# Designing an antibody against Plexin-A4

The antibody Fv in this exercise covers a patch of β-strands and adjoining loops on an IPT/TIG domain of mouse Plexin-A4. The surface mixes nonpolar side chains with threonines, serines, a few charges and exposed backbone.

Target sequence: PVFEAFSPSGILELKPGTPIILKGKNLIPPVAGGNVKLNYTVLVGEKPCTVTVSDVQLLCESPNLIGRHKVMARVGGMEYSPGMVYIAP

Starting design: VH: QVELVQSGAEVKKPGESLKISCKGSGYTRNFLMVGWVRQAPGKGLEWMGIIFPNFSSTRYSPSFQGQVTISADKSISTAYLQWSSLKASDTAMYYCATGLLSGSESNYWGQGTLVTVSS VL: DIALTQPASVSGSPGQSITISCTGTSSDIGYSNYISWYQQHPGKAPKLMIYDVNKRPSGVSNRFSGSKSGNTASLTISGLQAEDEADYYCSSSSNNGQHHVFGGGTKLTVL

The predicted pose of the binder on its target:
């Protein structure tokens, strides 16, 4: 899987309660025999979020946080940060 | 291949309730977010709102907040748009679509549901 | 309300290039990377032609390109063909759908 950085500044502004969308590619790689589920972990700051994945997007239910926080995605022992979110009061 | 299939056209009178549907098939994993768009006869596209079915999270355009209810049943990959009391001004084509947020390459539209509200 | 301004109509001859503008605020256009363009033929649902300012989905001709400068986004169609005659809408999405708007639409006529 490959993830895109938040554009253009590396900071995604959003209001509380709005899911964080991480854009990517090959997030559900095709395999013979069906149901390979990669285990994604997403942290907003230090808090994990509930995730839902498609081929091209990873949706993270926003935790109850305000302010600027780094976003980190983990899968298969790899880490990627698309940047930060700013969650406006 | 993703398809969004909407319920059939509706002819209603002012004051009646209505719930129309948008069912995804094929790659239903692209049903992560479903938006609704209105197009009045001869007019442009208007964004109404969006639902994230897996989180039961809904956002509305200010113009439609309190005017409609957007909901979903993720177990059958179906999103809904409903009115408690229709007005003649609700006469329009209503589209559902995936991928309206974030400009996703995976943008699919339903065929539209024509709603006609007249006395 | 319509928050993005497009010309009501544009026209061109086959083989020419045309550009459709979409002007908005700095928050809707200038600093947004979530600008899309949709093509709509009469009686049909819209079709995504450009996303993320300048990216084309699979299956969309390279005759379609997008750009932006300041608070104006642009769709350029080169090598104009008869089937390009349609309505075109820009849109801007910000902050994961907390704000999403369409332009008023532009009717493209191919002469």
């Amino acid at each position: 899987p490959v993830f895109e950085a938040f554009s253009p500044s590396g900071i995604l502004e959003l209001k509380p309660g709005t899911p964080i969308i991480l854009k990517g590619k090959n997030l559900i790689p095709p395999v013979a025999g069906g149901n390979v589920k990669l285990n994604y972990t997403v942290l907003v700051g230090e808090k994990p979020c509930t995730v839902t994945v498609s081929d091209v997007q990873l949706l993270c239910e926003s935790p109850n946080l305000i302010g600027r926080h780094k976003v980190m995605a983990r899968v298969g022992g790899m880490e990627y940060s698309p940047g930060m979110v700013y969650i406006a009061p | 291949q993703v398809e969004l299939v909407q319920s059939g056209a509706e002819v209603k009178k002012p004051g009646e309730s209505l719930k129309i549907s948008c069912k995804g098939s094929g790659y239903t994993r692209n049903f992560l977010m479903v938006g609704w768009v209105r197009q009045a006869p001869g007019k442009g596209l208007e964004w109404m709102g969006i639902i994230f079915p897996n989180f039961s999270s809904t956002r509305y355009s200010p113009s439609f907040q309190g005017q409609v209810t957007i909901s979903a049943d993720k177990s059958i990959s179906t999103a809904y748009l409903q009115w408690s009391s229709l007005k003649a001004s609700d006469t329009a084509m209503y589209y559902c679509a995936t991928g309206l947020l974030s400009g996703s390459e995976s943008n699919y539209w339903g065929q539209g549901t024509l709603v006609t509200v007249s006395s | 309300d319509i928050a993005l301004t497009q010309p009501a109509s544009v026209s061109g001859s086959p083989g020419q290039s045309i550009t459709i503008s979409c002007t908005g605020t700095s928050s809707d256009i200038g600093y947004s990377n979530y600008i899309s363009w949709y093509q709509q033929h009469p009686g049909k649902a819209p079709k995504l032609m450009i996303y993320d300012v300048n990216k084309r989905p699979s299956g969309v001709s390279n005759r379609f390109s997008g750009s932006k400068s300041g608070n104006t986004a642009s769709l350029t169609i080169s090598g104009l063909q008869a089937e390009d005659e349609a309505d075109y809408y820009c849109s801007s999405s910000s902050n994961n759908g907390q704000h999403h708007v369409f332009g008023g639409g532009t009717k493209l006529t191919v002469l």

All structures and binding outcomes here are computed, and none has been checked by experiment. Residues are numbered sequentially along each chain, rather than by an antibody scheme. Each round edits the reference, the best design so far, and its edits carry forward only if it outperforms that reference in silico.

## Round 1

What follows from heavy-chain L32P/S102A with light-chain D28G?

Prediction: The variant is predicted to bind more weakly. Heavy-chain Leu32 normally lies against target Thr52, Val53, Ser54 and Leu59. Proline offers less side chain and constrains the backbone, which could disrupt this fit. The variant has no reliable pose, however, so blame cannot be assigned.

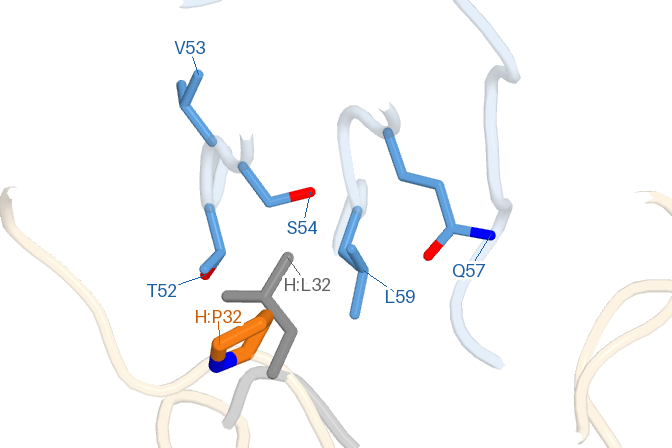
Heavy-chain L32P near target Thr52, Val53 and Leu59, with the old side chain gray, the new one orange and target residues blue. Throughout, dashed lines are the polar contacts of just the one model drawn; the text goes by what most predictions agree on, which may be fewer bonds.

## Round 2

How does heavy-chain F52Y/R59L with light-chain N96M fare?

Prediction: It underperforms in silico. Heavy-chain Tyr52 keeps phenylalanine's contacts, but heavy-chain Leu59 cannot make arginine's hydrogen bonds to target Gly17 and Thr18. Light-chain Met96 packs more widely than asparagine while losing the bond to the target Pro19 backbone. Nonpolar contact seems a poor substitute for hydrogen bonding along this loop.

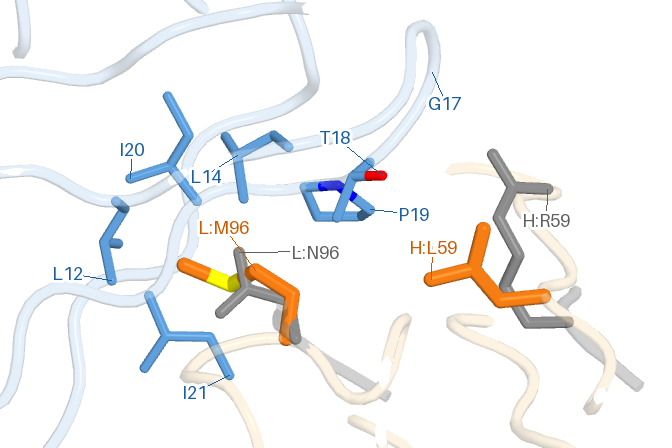
Light-chain N96M and heavy-chain R59L beside target Gly17, Thr18 and Pro19.

## Round 3

What does heavy-chain N30T/M33L/S102Y do?

Prediction: Modelled binding is about the same. Heavy-chain Thr30 settles against target Ser54, and heavy-chain Tyr102 against target Ile21 and Lys23, which their predecessors only grazed. Heavy-chain Leu33 loses methionine's packing with target Ile21 and Leu59, so gains and losses may cancel.

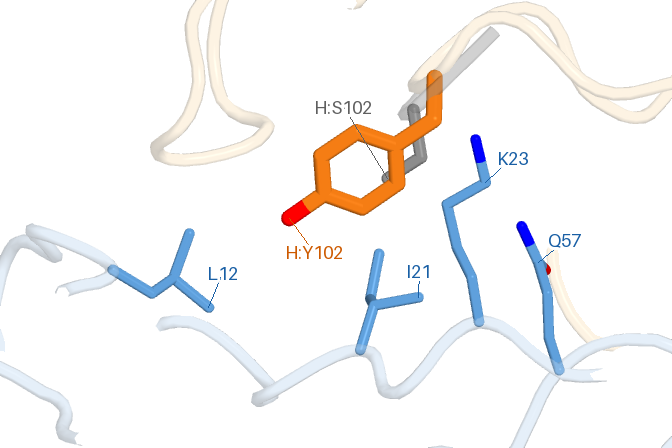
Heavy-chain S102Y near target Ile21 and Lys23.

## Round 4

What happens with heavy-chain S102A/S106G and light-chain N95Q?

Prediction: The variant roughly ties the reference in silico. Light-chain Gln95 reaches target Phe6 and the Ile21 backbone, whereas the shorter asparagine had no lasting contact. The backbone of heavy-chain Ala102 bonds to target Lys23. Losses elsewhere, including the salt bridge from light-chain Lys55 to target Glu4, may offset these additions.

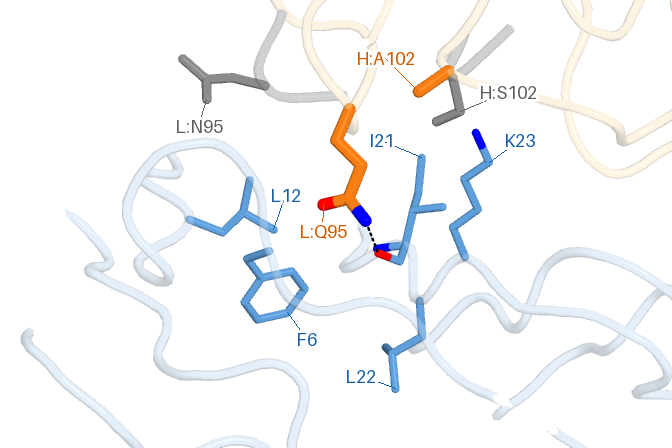
Light-chain N95Q and heavy-chain S102A near target Phe6, Ile21 and Lys23, with the old binder laid onto the new pose.

## Round 5

And heavy-chain S102A with light-chain N95Q alone?

Prediction: Computed binding again holds level. Light-chain Gln95 now touches target Leu12 and bonds to the target Ser7 backbone, and the bridge to target Glu4 is again absent. Comparison with round 4 suggests that heavy-chain S106G matters little.

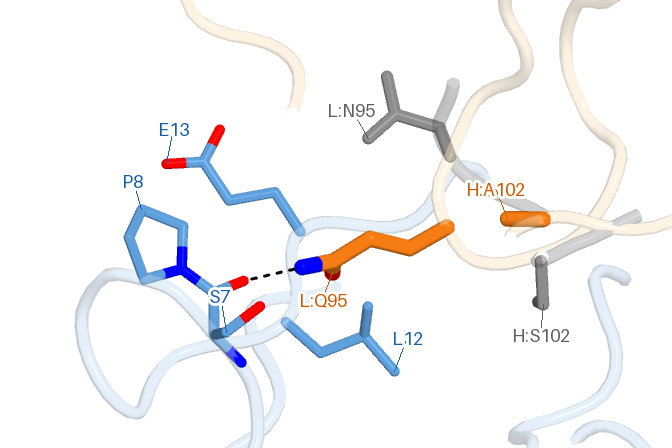
Light-chain N95Q and heavy-chain S102A with target Ser7 and Leu12, the old binder superimposed on the new pose.

## Round 6

What is the effect of heavy-chain N54T/S106W?

Prediction: Weaker binding is predicted. Heavy-chain Asn54 hydrogen-bonds to target Thr52 in the reference, and heavy-chain Ser106 just brushes target Val56. Branched threonine or bulky tryptophan might fit badly, but the new complex is too uncertain to tell.

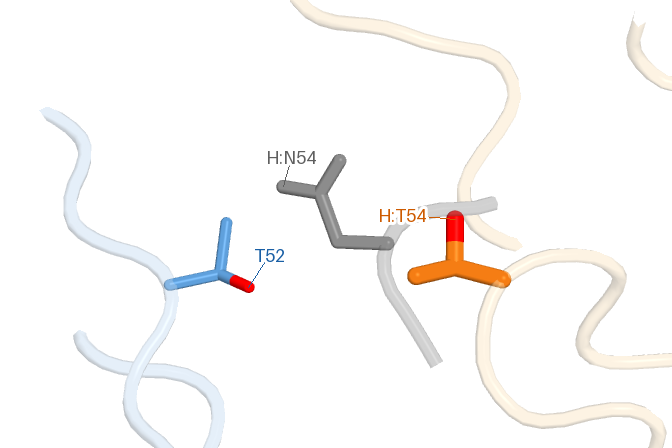
Heavy-chain N54T beside target Thr52.

## Round 7

How does heavy-chain L32H with light-chain N95Q compare?

Prediction: It performs much like the reference in silico. Heavy-chain His32 retains leucine's packing with target Thr52 and Leu59 and bonds to the target Val53 backbone, so a polar ring appears tolerable. Light-chain Gln95 engages target Phe6, Ser7 and Leu12, without a net gain.

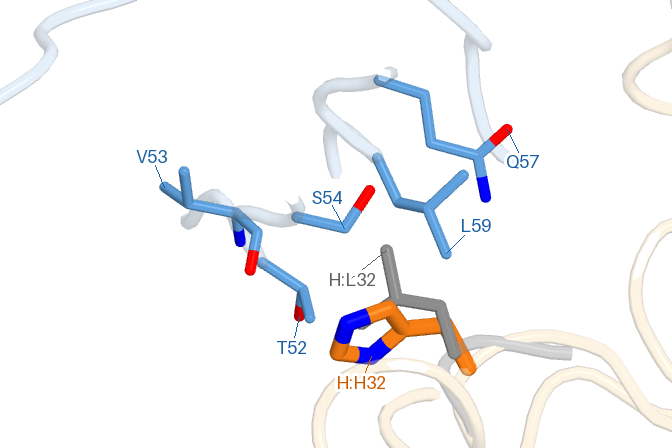
Heavy-chain L32H near target Thr52, Val53 and Leu59.

## Round 8

What comes of heavy-chain M33Q with light-chain K55R?

Prediction: The pair is predicted to bind more weakly. Heavy-chain Met33 rests on target Ile21 and Leu59, a greasy patch that may disfavor glutamine's amide. The light-chain edit preserves the charge that pairs with target Glu4. With no trustworthy pose, either edit could be responsible.

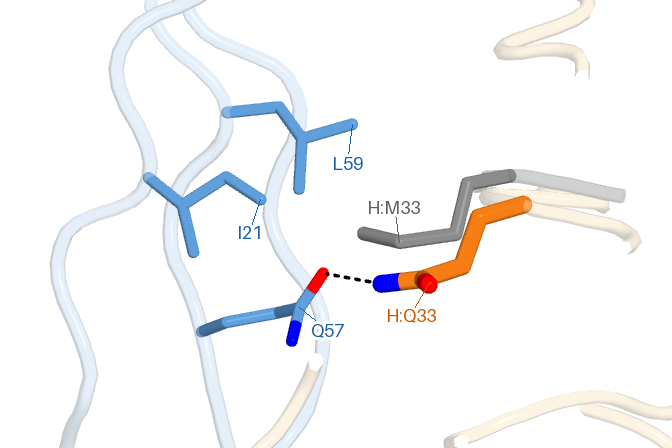
Heavy-chain M33Q near target Ile21 and Leu59.

## Round 9

How does heavy-chain N54D/N107D with light-chain N95Q fare?

Prediction: It is predicted to bind more tightly and becomes the reference. Heavy-chain Asp54 keeps the hydrogen bond to target Thr52 and adds packing there. Light-chain Gln95 meets target Phe6 and Leu12, while heavy-chain position 107 has no steady contact before or after. Earlier variants with N95Q only tied, so the gain probably depends on the combination.

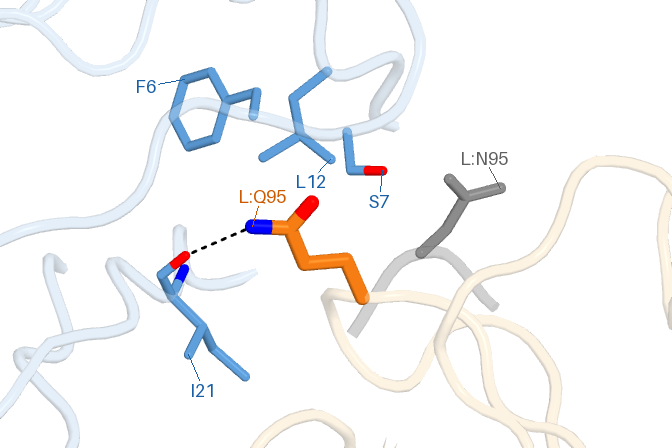
Light-chain N95Q near target Phe6 and Leu12, with the old binder laid onto the new pose.

## Round 10

What does light-chain S94D/H99W do?

Prediction: The variant outperforms the reference in silico, and both edits carry forward. Neither position holds a target contact, before or after, so direct contacts do not explain the result. The edits may reshape their loop, where light-chain Gln95 now also lies against target Lys23.

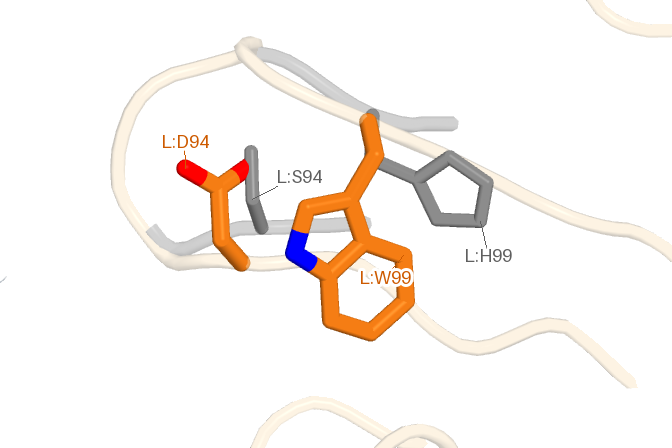
Light-chain S94D/H99W, with no target residue close enough to draw.

## Round 11

What follows from the reversions heavy-chain D54N and light-chain Q95N/W99H?

Prediction: Together they underperform in silico. Heavy-chain Asn54 contacts target Thr52 as aspartate does, and light-chain His99 stays clear of the target. Light-chain Asn95 keeps target Leu12 and Ile21 but loses Lys23. Its shorter reach may contribute, though this round does not isolate it.

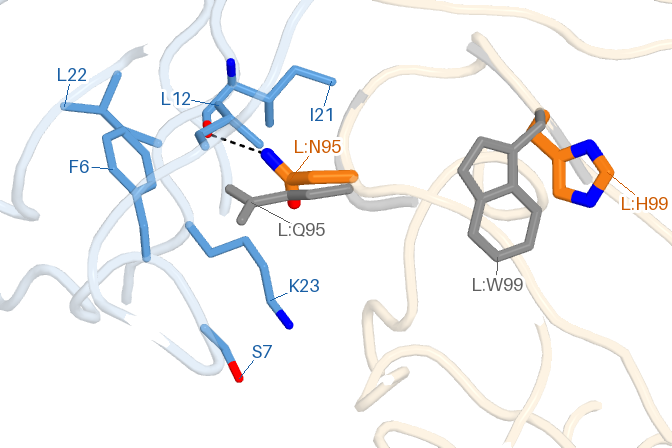
Light-chain Q95N/W99H with target Leu12, Ile21 and Lys23.

## Round 12

What happens with heavy-chain D54A/G103R and light-chain Y34D?

Prediction: Expected binding is essentially unchanged, and the reference stands. Light-chain Asp34 turns tyrosine's packing against target Lys23 into a salt bridge. Heavy-chain Arg103 pairs with target Glu4 but brings positive charge near that same lysine, possibly cancelling the benefit. Heavy-chain Ala54 still touches target Thr52, without the hydrogen bond.

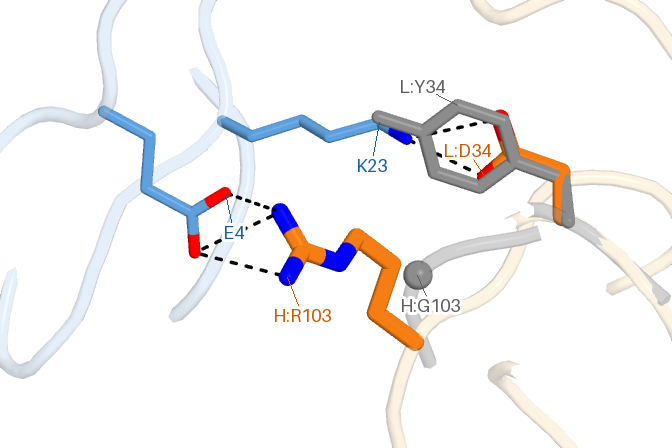
Heavy-chain G103R and light-chain Y34D near target Glu4 and Lys23, the old binder superimposed on the new pose.

## Round 13

What is the effect of heavy-chain F55H/S57T?

Prediction: The variant is predicted to bind far more weakly. Heavy-chain Phe55 spans target Pro19, Thr50, Thr52, Leu59, Cys60 and Glu61, whereas the smaller, more polar histidine keeps only Pro19 and Glu61. That shrinkage is a likely cause, although heavy-chain Thr57 also loses serine's bond to the target Gly17 backbone.

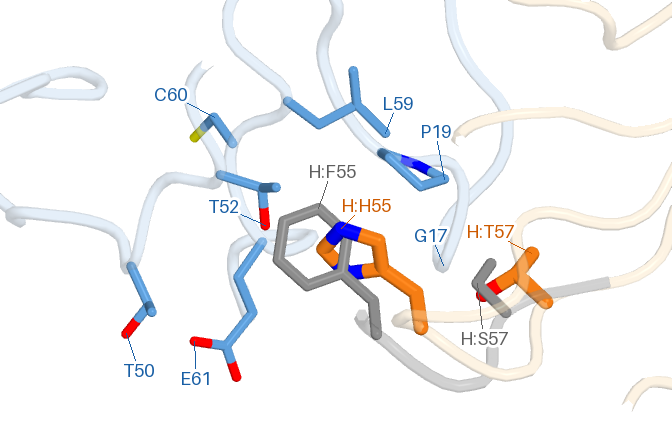
Heavy-chain F55H/S57T near target Gly17, Pro19, Leu59 and Glu61.

## Round 14

How does heavy-chain M33S/S57I with light-chain Y34Q compare?

Prediction: It underperforms in silico. Heavy-chain Ser33 lacks methionine's reach to target Leu59, and heavy-chain Ile57 keeps target Pro19 but drops the bond to Gly17. Light-chain Gln34 trades packing for a hydrogen bond to target Lys23, which apparently does not make up for the losses.

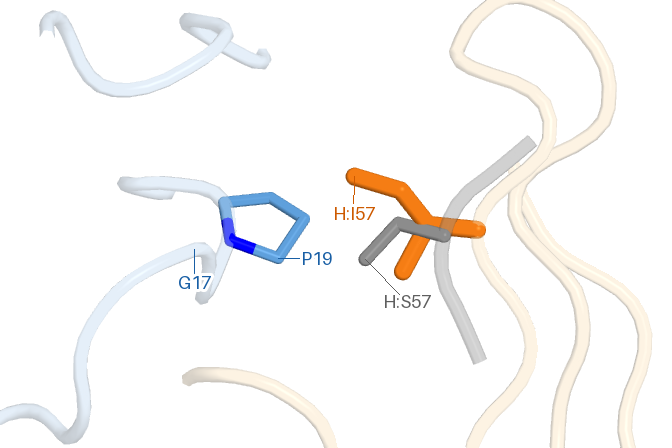
Heavy-chain S57I beside target Gly17 and Pro19.

## Round 15

What comes of heavy-chain S104D with light-chain Q95N?

Prediction: Slightly weaker binding is predicted. Light-chain Asn95 gives up glutamine's packing with target Leu12 and Lys23 and its bond to the target Ile21 backbone. Heavy-chain position 104 only skims the target either way. As in round 11, the shorter amide may be the handicap.

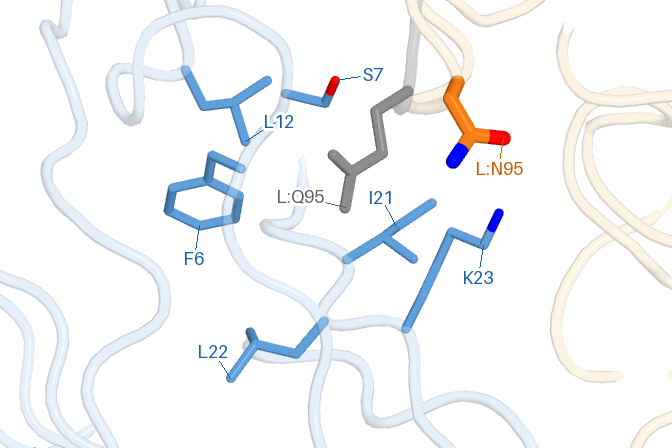
Light-chain Q95N near target Leu12, Ile21 and Lys23.

## Round 16

What happens with heavy-chain D54A/S57K and light-chain Y34D?

Prediction: Tighter binding is predicted, and all three edits join the reference. Light-chain Asp34 again forms a salt bridge with target Lys23. Heavy-chain Ala54 and Lys57 lose hydrogen bonds but stay against target Thr52 and Pro19, respectively. Round 12 shares two of these edits, so the difference probably comes from adding heavy-chain Lys57, omitting heavy-chain Arg103, or both.

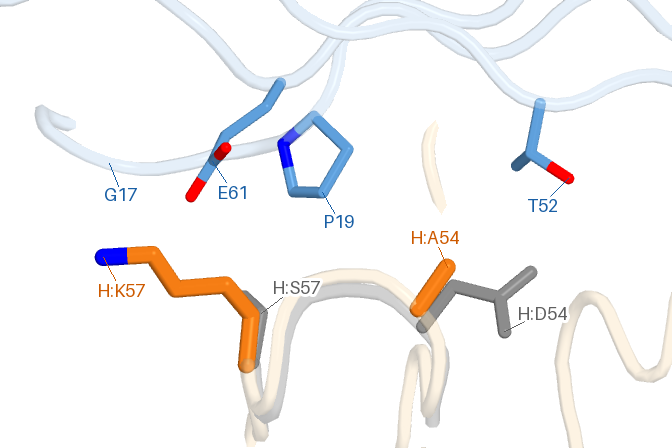
Heavy-chain D54A/S57K near target Pro19, Thr52 and Glu61.

## Round 17

What does heavy-chain R59Y/S102E do?

Prediction: It underperforms in silico by a wide margin. Heavy-chain Tyr59 keeps a hydrogen bond to target Thr18 but loses arginine's bond to the target Pro16 backbone. Heavy-chain Glu102 gains a salt bridge with target Lys23 and a bond to target Gln57. Heavy-chain Ala54 and Phe55 lose some packing, hinting at a shifted fit, but the contacts explain so large a drop only partly.

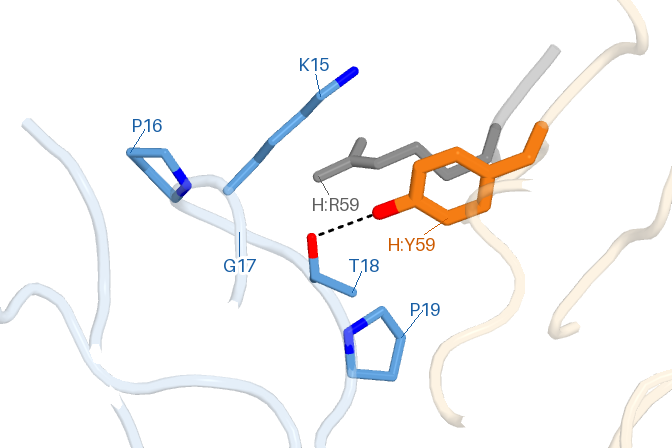
Heavy-chain R59Y beside target Pro16, Thr18 and Pro19.

## Round 18

How does heavy-chain F55H/S104Y with light-chain Y31M fare?

Prediction: It is predicted to bind much more weakly. Heavy-chain His55 bonds to target Thr52 but loses phenylalanine's contact with target Pro19, Thr50 and Cys60. Heavy-chain Tyr104 adds bonds to target Glu4 and Lys25, while light-chain position 31 remains marginal. Both variants with F55H fall sharply, which implicates the lost phenylalanine without isolating it.

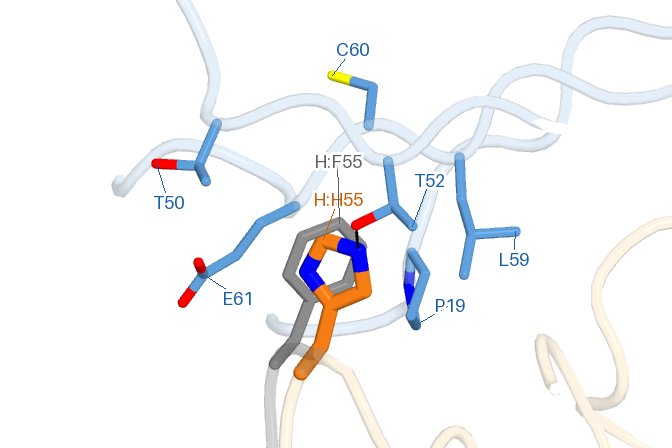
Heavy-chain F55H near target Pro19, Thr52 and Leu59.

## The resulting design

The best design comes from round 16 and carries heavy-chain N54A/S57K/N107D and light-chain Y34D/S94D/N95Q/H99W. It is predicted to bind far more tightly than the start, with moderate confidence in the modelled interface.

Final design: VH: QVELVQSGAEVKKPGESLKISCKGSGYTRNFLMVGWVRQAPGKGLEWMGIIFPAFSKTRYSPSFQGQVTISADKSISTAYLQWSSLKASDTAMYYCATGLLSGSESDYWGQGTLVTVSS VL: DIALTQPASVSGSPGQSITISCTGTSSDIGYSNDISWYQQHPGKAPKLMIYDVNKRPSGVSNRFSGSKSGNTASLTISGLQAEDEADYYCSSSDQNGQWHVFGGGTKLTVL

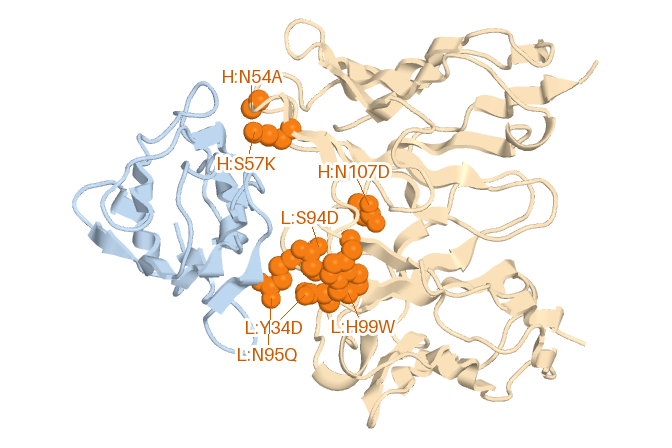
The final complex, with the target pale blue, the binder pale orange and side chains that differ from the start as orange spheres.

## What this target wants

The predictions favor a nonpolar center: heavy-chain Leu32, Met33, Phe52 and especially Phe55, covering the area around target Pro19, Ile21, Thr52 and Leu59. Heavy-chain positions 54 and 57 can do without their hydrogen bonds, as alanine and lysine show.

Around that center, they favor polar side chains with enough reach. Heavy-chain Arg59 and light-chain Asn96 and Gln98 hydrogen-bond along the target from Glu13 to Pro19. Light-chain Gln95 extends to target Ser7, Leu12 and Lys23, and light-chain Asp34 complements that lysine's charge. The light-chain pair Asp94 and Trp99 appears to help indirectly.

Judging from edits made in combination, the predictions disfavor proline at heavy-chain 32, polar residues at heavy-chain 33, histidine at heavy-chain 55 and replacement of heavy-chain Arg59. New contacts at the rim do not appear to compensate for giving up these central ones.